# Mutating a minibinder against uroporphyrinogen III decarboxylase

The target is uroporphyrinogen III decarboxylase from Bacillales.

Target sequence: MKQHGFALMNHLVDVSVKYVTAQVDAGAELIQIFDSWVGALNVEDYRRYIKPHMIRLISEVKEKHDVPVILFGVGASHLINEWNDLPIDVLGLDWRTSINQAQQLGVTKTLQGNLDPSILLAPWNVIEERLKPILDQGMENGKHIFNLGHGVFPEVQPETLRKVSEFVHTYTQR

Starting minibinder: MSRAEEVLRLLLENANYIVYRDEDGQYVVDAGDKTFVPEPDEEDDSVRVAVAVISKGREIKFVILEL

Folding the sequences together gives this model.
């Protein structure tokens, strides 16, 4: 994507706000943003060329609509502090940053994530052992939404996803 | 409680849905008993709309923006 196109980014923001407005007017209650720029840019370039447009997009949406905004991107570990400054409600983590690591970096927002989707190919006992630390860390502060933030291999059985969902629900009951 | 706070509360209370990308790079919402595949907007392929069931009897409509 062109990194110096302020006019292009402004147009993208304008179109996105208009589209989100139409969807919220039609009943949408949640905005989930997948940022494809995070893997291409270092912190300085993201802060300079992308972040102002993200601020404008999210701020305009939240000024016009009473909806939560989730932001996620694969490979965003180096940008967590930049994202924590955005007016988002939920910060989505890929599997490379644990819940505890994000909190140690100062994130106080609700966190979403973050099982490595490749673990879904393992035997159930391995999946369970990998789920527990995520859920334990999430329950510690009570501001965690379990999710995968990355693709699921086609070899993963739907039964496995169902078991994960059931385990997560049961395990987080107190 | 605002509507945004209510939706966030429902997400925090319902840990039984999963959002993931399939092998083709499409976002899928799996709510346990239903799976939704977001469809691109007719005019802008970077925008996807999905509907998810977060808990029994409550549907939450997502707008997915891919930037």
């Amino acid at each position: 994507m062109k990194q110096h196109g302020f006019a292009l980014m402004n147009h993208l923001v304008d179109v996105s706000v208009k589209y989100v407005t139409a969807q919220v007017d039609a009943g949408a209650e949640l905005i989930q943003i997948f940022d494809s720029w995070v893997g291409a840019l270092n912190v300085e370039d993201y802060r300079r060329y992308i972040k102002p447009h993200m601020i404008r997009l999210i701020s305009e949406v939240k000024e016009k609509h009473d909806v939560p905004v989730i932001l996620f991107g694969v490979g965003a570990s180096h940008l967590i502090n930049e994202w924590n400054d955005l007016p988002i409600d939920v910060l989505g983590l890929d599997w490379r940053t644990s819940i505890n690591q994000a909190q140690q970096l100062g994130v106080t927002k609700t966190l979403q994530g973050n099982l490595d989707p490749s673990i879904l190919l393992a035997p159930w006992n391995v999946i369970e052992e990998r789920l527990k630390p995520i859920l334990d860390q999430g329950m510690e502060n009570g501001k965690h939404i379990f999710n995968l933030g990355h693709g699921v291999f086609p070899e993963v059985q739907p039964e496995t996803l169902r078991k994960v969902s059931e385990f997560v629900h049961t395990y987080t009951q107190r | 409680m605002s509507r945004a706070e209510e939706v966030l509360r429902l997400l925090l209370e319902n840990a039984n849905y999963i959002v993931y990308r399939d092998e083709d790079g499409q976002y899928v919402v799996d709510a346990g008993d239903k799976t939704f595949v977001p469809e691109p907007d007719e005019e802008d392929d970077s925008v996807r709309v999905a509907v998810a069931v977060i808990s029994k009897g409550r549907e939450i409509k997502f707008v997915i923006l891919e930037l």

All structures and binding outcomes here are computed predictions, not measurements.

## 1. V47N

The binder with V47N is predicted to be comparable to the starting sequence, which remains the working design. V47, on the binder's fourth strand, only grazes target Y19. Asparagine rests against that ring, and binder N16 gains contacts with target V168 and H169, but these additions bring no clear benefit.

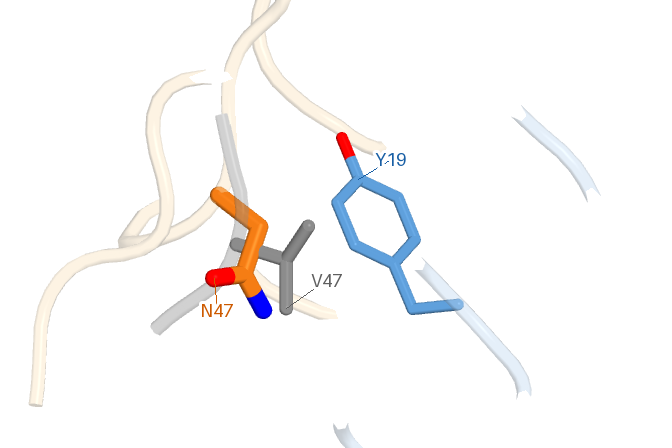
V47N beside target Y19, with the old side chain in gray, the new one in orange and target residues in blue. The close-ups each come from a single predicted structure, whose polar contacts are dashed; the text counts only contacts that most of the models share.

## 2. A4I/I64K

The A4I/I64K variant is expected to lose much of its affinity and is discarded. In the binder's helix, A4 hydrogen-bonds through its backbone to target D66 and fits against V67 and P68. On the fifth strand, I64 lies against target F34. The variant has no reliably modelled pose, so the cause is uncertain: isoleucine may crowd a snug site, lysine may put charge on a hydrophobic surface, or both.

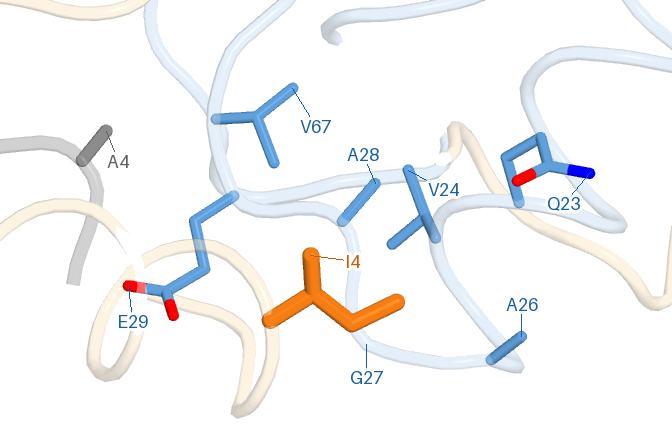
A4I, with the variant laid onto the earlier design's pose, near target Q23, E29 and V67.

## 3. A15K/K61R

In the working design, A15K/K61R seems inconsequential for predicted binding and is not kept. Binder loop residue 15, previously in only faint contact, now meets target T172 and forms a backbone hydrogen bond with F146. On the fifth strand, R61 preserves lysine's contacts with target G27, A28 and E29 but loses the backbone bond to L30. Gain and loss may cancel.

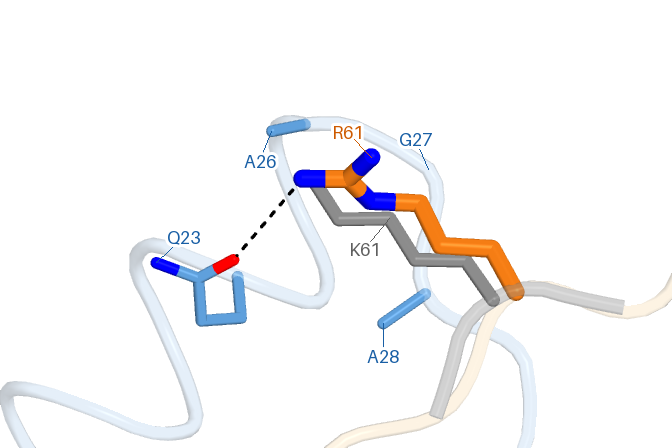
K61R beside target Q23, A26, G27 and A28.

## 4. Y17V/D41T

The binder with Y17V/D41T is predicted to match the working design, which stays unchanged. Both mutations lie in loops. Y17 rests on target I145, whereas the shorter valine merely brushes F146 and N147. Binder residue 41 trades a faint contact with target Y19 for packing on Q23. The tie suggests that tyrosine contributes little at position 17, although D41T could mask a loss.

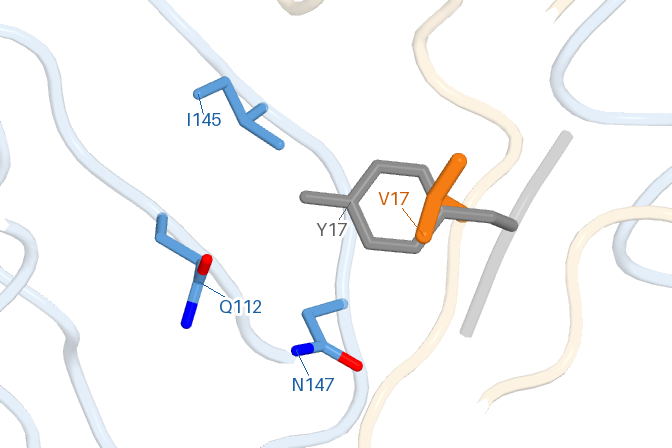
Y17V near target Q112, I145 and N147.

## 5. A4S/V19I

The A4S/V19I variant is expected to gain affinity and becomes the working design. Serine, still small, keeps the binder helix against target D66 and V67, though it no longer packs on P68. On the first strand, I19 retains valine's contact with target F34 and its backbone hydrogen bond to N147, while its extra carbon reaches Q32. Neighboring binder I18 gains target F146 and S165. Fuller packing along this strand is a plausible explanation, but neither mutation is tested alone.

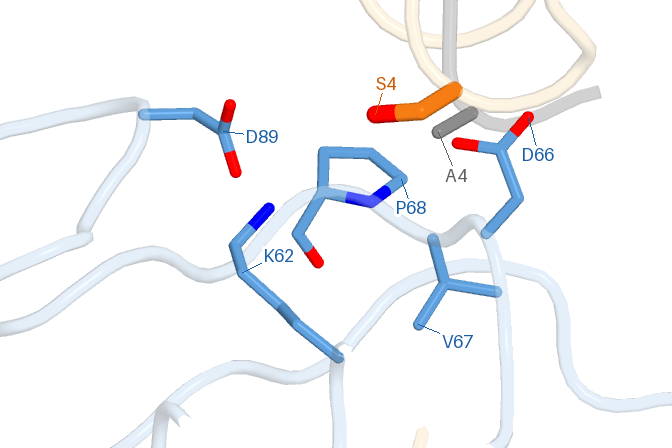
A4S among target K62, D66, V67, P68 and D89.

## 6. R21A/E43S

R21A/E43S appears unfavorable to predicted binding and is dropped. R21, on the binder's first strand, shares a backbone hydrogen bond with target V152, which alanine hardly contacts. In the working design, binder loop residue E43 hydrogen-bonds to target Y19 and lies against it; serine largely loses both interactions. Binder I19 also loses target Q32. Shortening two side chains seems to loosen the interface without adding anything in return.

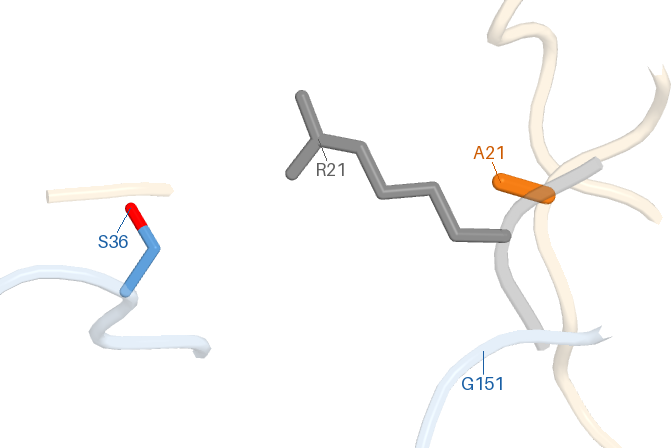
R21A near target S36 and G151.

## 7. R58F

The binder with R58F is predicted to be far weaker than the working design and is rejected. R58, on the fifth strand, forms a salt bridge with target E29. Phenylalanine cannot pair with that charge and finds no stable partner. Farther away, binder I19 loses target Q32 and F34, and S4 loses a backbone bond to target D66. This single mutation suggests that the salt bridge helps seat the whole binder.

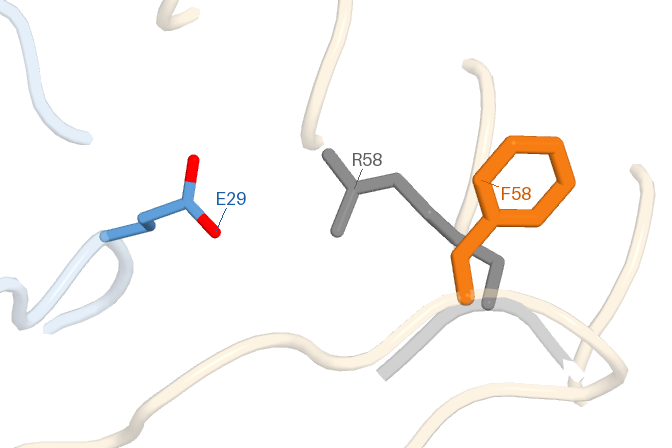
R58F beside target E29.

## 8. N14D

The N14D variant is expected to keep the affinity of the working design and is not adopted. N14, at the end of the binder's helix, scarcely reaches target H169, whereas aspartate forms a hydrogen bond with it. An exposed polar bond competes with water, which may explain why it adds so little.

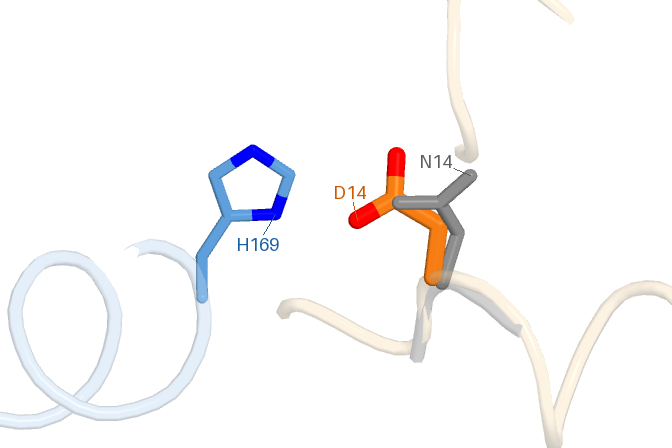
N14D beside target H169.

## 9. D44Y/F62L

D44Y/F62L seems to make little difference to predicted binding, so the working design stands. In a binder loop, D44 touches target Y19; tyrosine extends that contact to V15 and S16 and hydrogen-bonds to S16. On the fifth strand, leucine takes over phenylalanine's hydrophobic contact with target L30. Either the added loop contacts are worth little or the smaller residue at 62 offsets them.

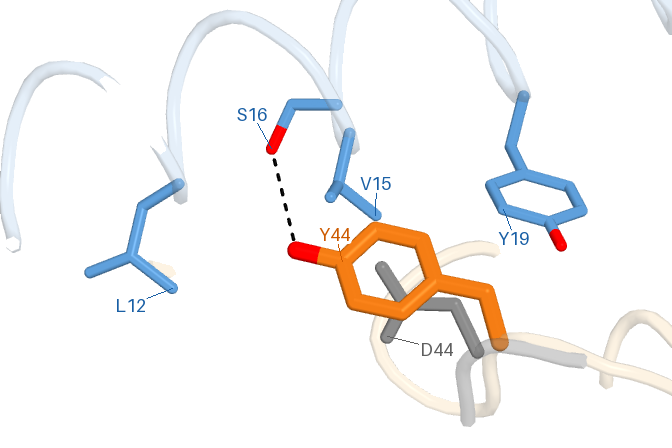
D44Y beside target L12, V15, S16 and Y19.

## 10. S2A/V7D

The binder with S2A/V7D is predicted to be much weaker and is set aside. Near the binder's N-terminus, residue 2 only skims target D66 as either serine or alanine. V7, in the helix, packs against target P68, while aspartate makes no lasting contact. Binder L12 also shifts from target K143 and H144 to I145. V7D is the likelier cause, since it replaces a nonpolar contact with a negative charge near target E29 and D66.

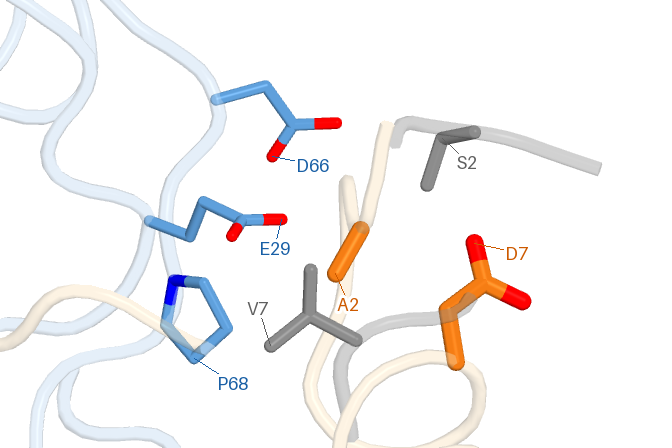
V7D and S2A near target E29, D66 and P68.

## 11. Y17M

The Y17M variant is expected to gain substantial affinity and becomes the working design, retaining A4S/V19I. Before the mutation, this binder loop tyrosine only brushes target L30, I70, Q112, I145 and F146. Methionine packs on L30 and forms a backbone hydrogen bond with F146. Binder A15 also bonds to the F146 backbone and meets target T172, while binder N16 hydrogen-bonds to target S165.

A flexible, unbranched side chain apparently reaches L30 and lets the loop settle, which neither the rigid tyrosine nor the short valine of variant 4 achieves. The bonds from binder R21 and E43 to target V152 and Y19 disappear, so they are not indispensable in this arrangement.

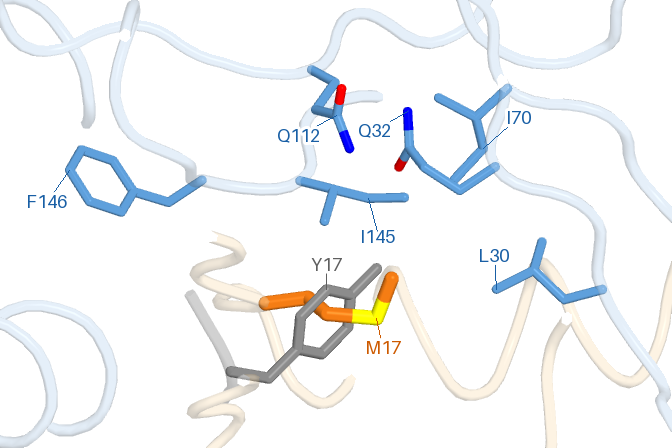
Y17M among target L30, Q32, I70, Q112, I145 and F146.

## 12. L12F/Y20H

L12F/Y20H appears strongly unfavorable to predicted binding and is not carried forward. In the binder's helix, L12 lies against target K143 and H144; the bulkier phenylalanine exchanges H144 for I145. On the first strand, Y20 spans target V152 and L161, but the smaller, more polar histidine reaches only V152. Binder S4, A15 and I18 lose interactions too. A displaced helix and poorer hydrophobic coverage could both contribute.

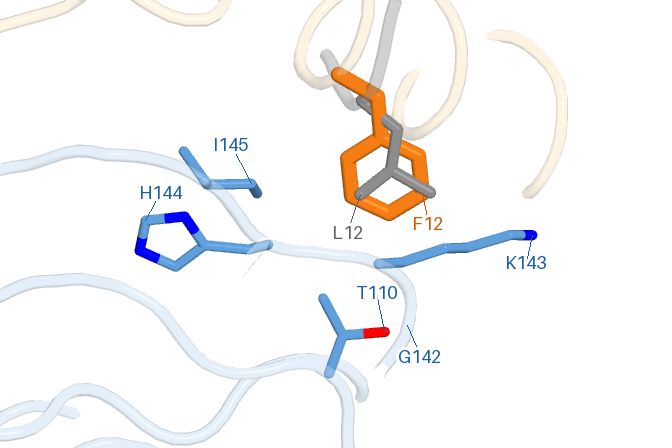
L12F near target T110, G142, K143, H144 and I145.

## 13. L11M/I19F

The binder with L11M/I19F is predicted to be far weaker, leaving the working design in place. In the helix, M11 keeps leucine's contacts with target L30 and I145. On the first strand, F19 still meets target F34 and now packs on N147, but it loses Q32, as does binder F62. An aromatic ring may be too large where valine and isoleucine fit, although a cost from L11M cannot be excluded.

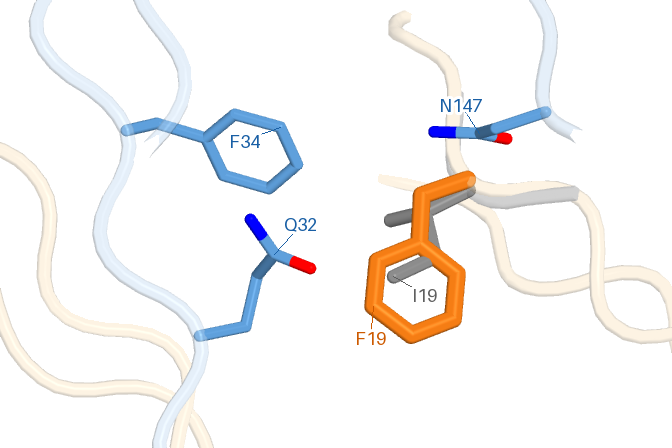
I19F beside target Q32, F34 and N147.

## 14. K61R

The K61R variant is expected to lose considerable affinity and is discarded. In the working design, this fifth-strand lysine hydrogen-bonds to the backbone of target A26. Arginine keeps the contacts with A28 and E29 and adds G27, but loses that bond; binder F62 also loses target Q32.

The same mutation is tolerated in variant 3, where A15K accompanies it and the original lysine has no A26 bond to lose. The cost of a conservative replacement thus seems to depend on its surroundings.

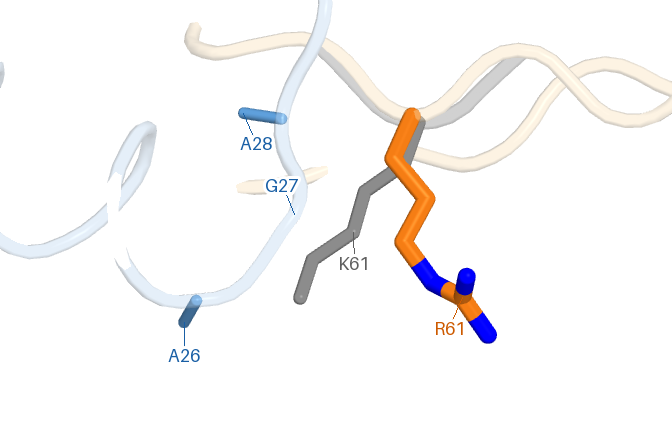
K61R beside target A26, G27 and A28.

## 15. N16E/Q26E

N16E/Q26E seems highly unfavorable to predicted binding and is rejected. Binder loop residue N16 hydrogen-bonds to target S165 and touches V168. Glutamate keeps both, adds F146 and hydrogen-bonds to H169. Residue 26, on the binder's second strand, has no persistent target contact in either form. Meanwhile, binder A15 loses target T172, and binder I18 and D30 lose target S165. The longer, charged residue at 16 may gain contacts at its neighbors' expense, though Q26E could also matter.

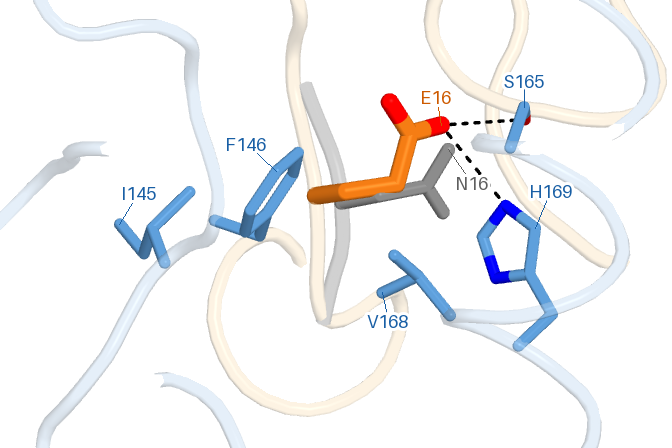
N16E among target I145, F146, S165, V168 and H169.

## 16. E59T/I64L

The binder with E59T/I64L is predicted to be much weaker than the working design and is not kept. Both mutations lie on the fifth strand. Residue 59 has only slight contact with target E29 before and after, while L64 retains target F34 and adds Q32. Binder A15 and I18 lose target T172 and S165, respectively. These changes do not readily explain so large a drop, although leucine does favor strands less than β-branched isoleucine.

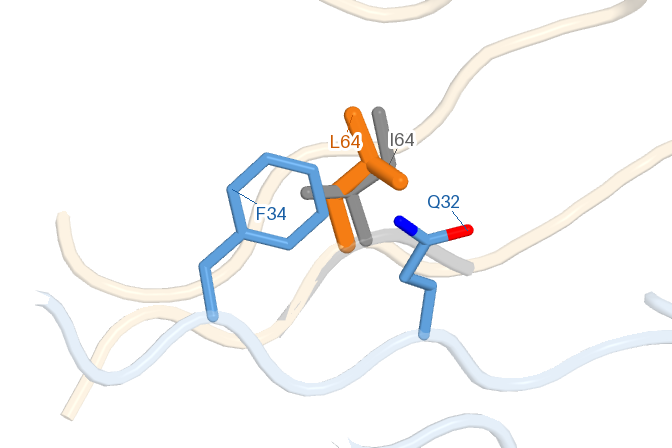
I64L beside target Q32 and F34.

## What the target wants from a binder

The best design carries A4S/Y17M/V19I. It has a confidently modelled interface and is predicted to bind far better than the starting sequence.

Final sequence: MSRSEEVLRLLLENANMIIYRDEDGQYVVDAGDKTFVPEPDEEDDSVRVAVAVISKGREIKFVILEL

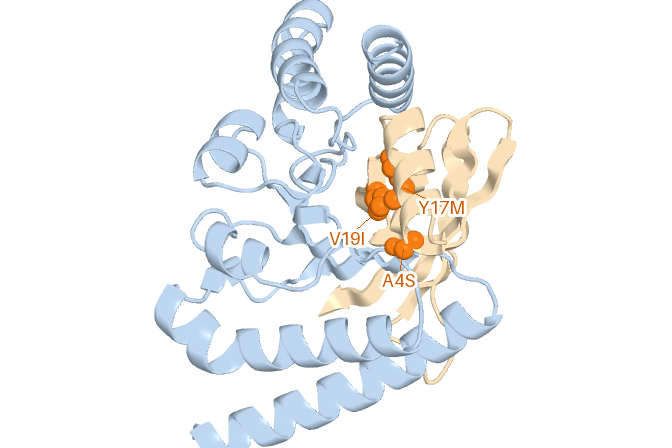
The final complex, with the target in pale blue, the binder in pale orange and side chains that differ from the start as orange spheres.

The predictions favor a binder strand that pairs with the target's own, through backbone hydrogen bonds from binder residues 61, 63, 65 and 67 to the stretch from target E29 to F34. Hydrophobic side chains accompany this pairing: binder I60 and F62 cover target L30, I64 covers F34, and L65 and L67 cover I33. Alongside them, the models favor arginine at binder 58 for the salt bridge to target E29, and lysine at 61 for the A26 backbone.

The clearest predicted gain comes from flexible methionine at binder 17, which reaches target L30 while its loop bonds to F146. Evidence from paired mutations is less direct, but favors a branched aliphatic residue at binder 19 against target Q32 and F34, tyrosine at 20 across V152 and L161, and asparagine at 16 beside S165. The binder helix appears to need a small residue at 4 against target D66, a nonpolar one at 7 against P68, and leucines at 11 and 12.

The predictions argue against removing the salt bridge and, more tentatively, against charge at binder 7, 16 or 64 and extra bulk at 4, 12 or 19. Added contacts at binder 14, 44 and 47 bring no clear predicted gain, and even conservative replacements on the pairing strand can be costly.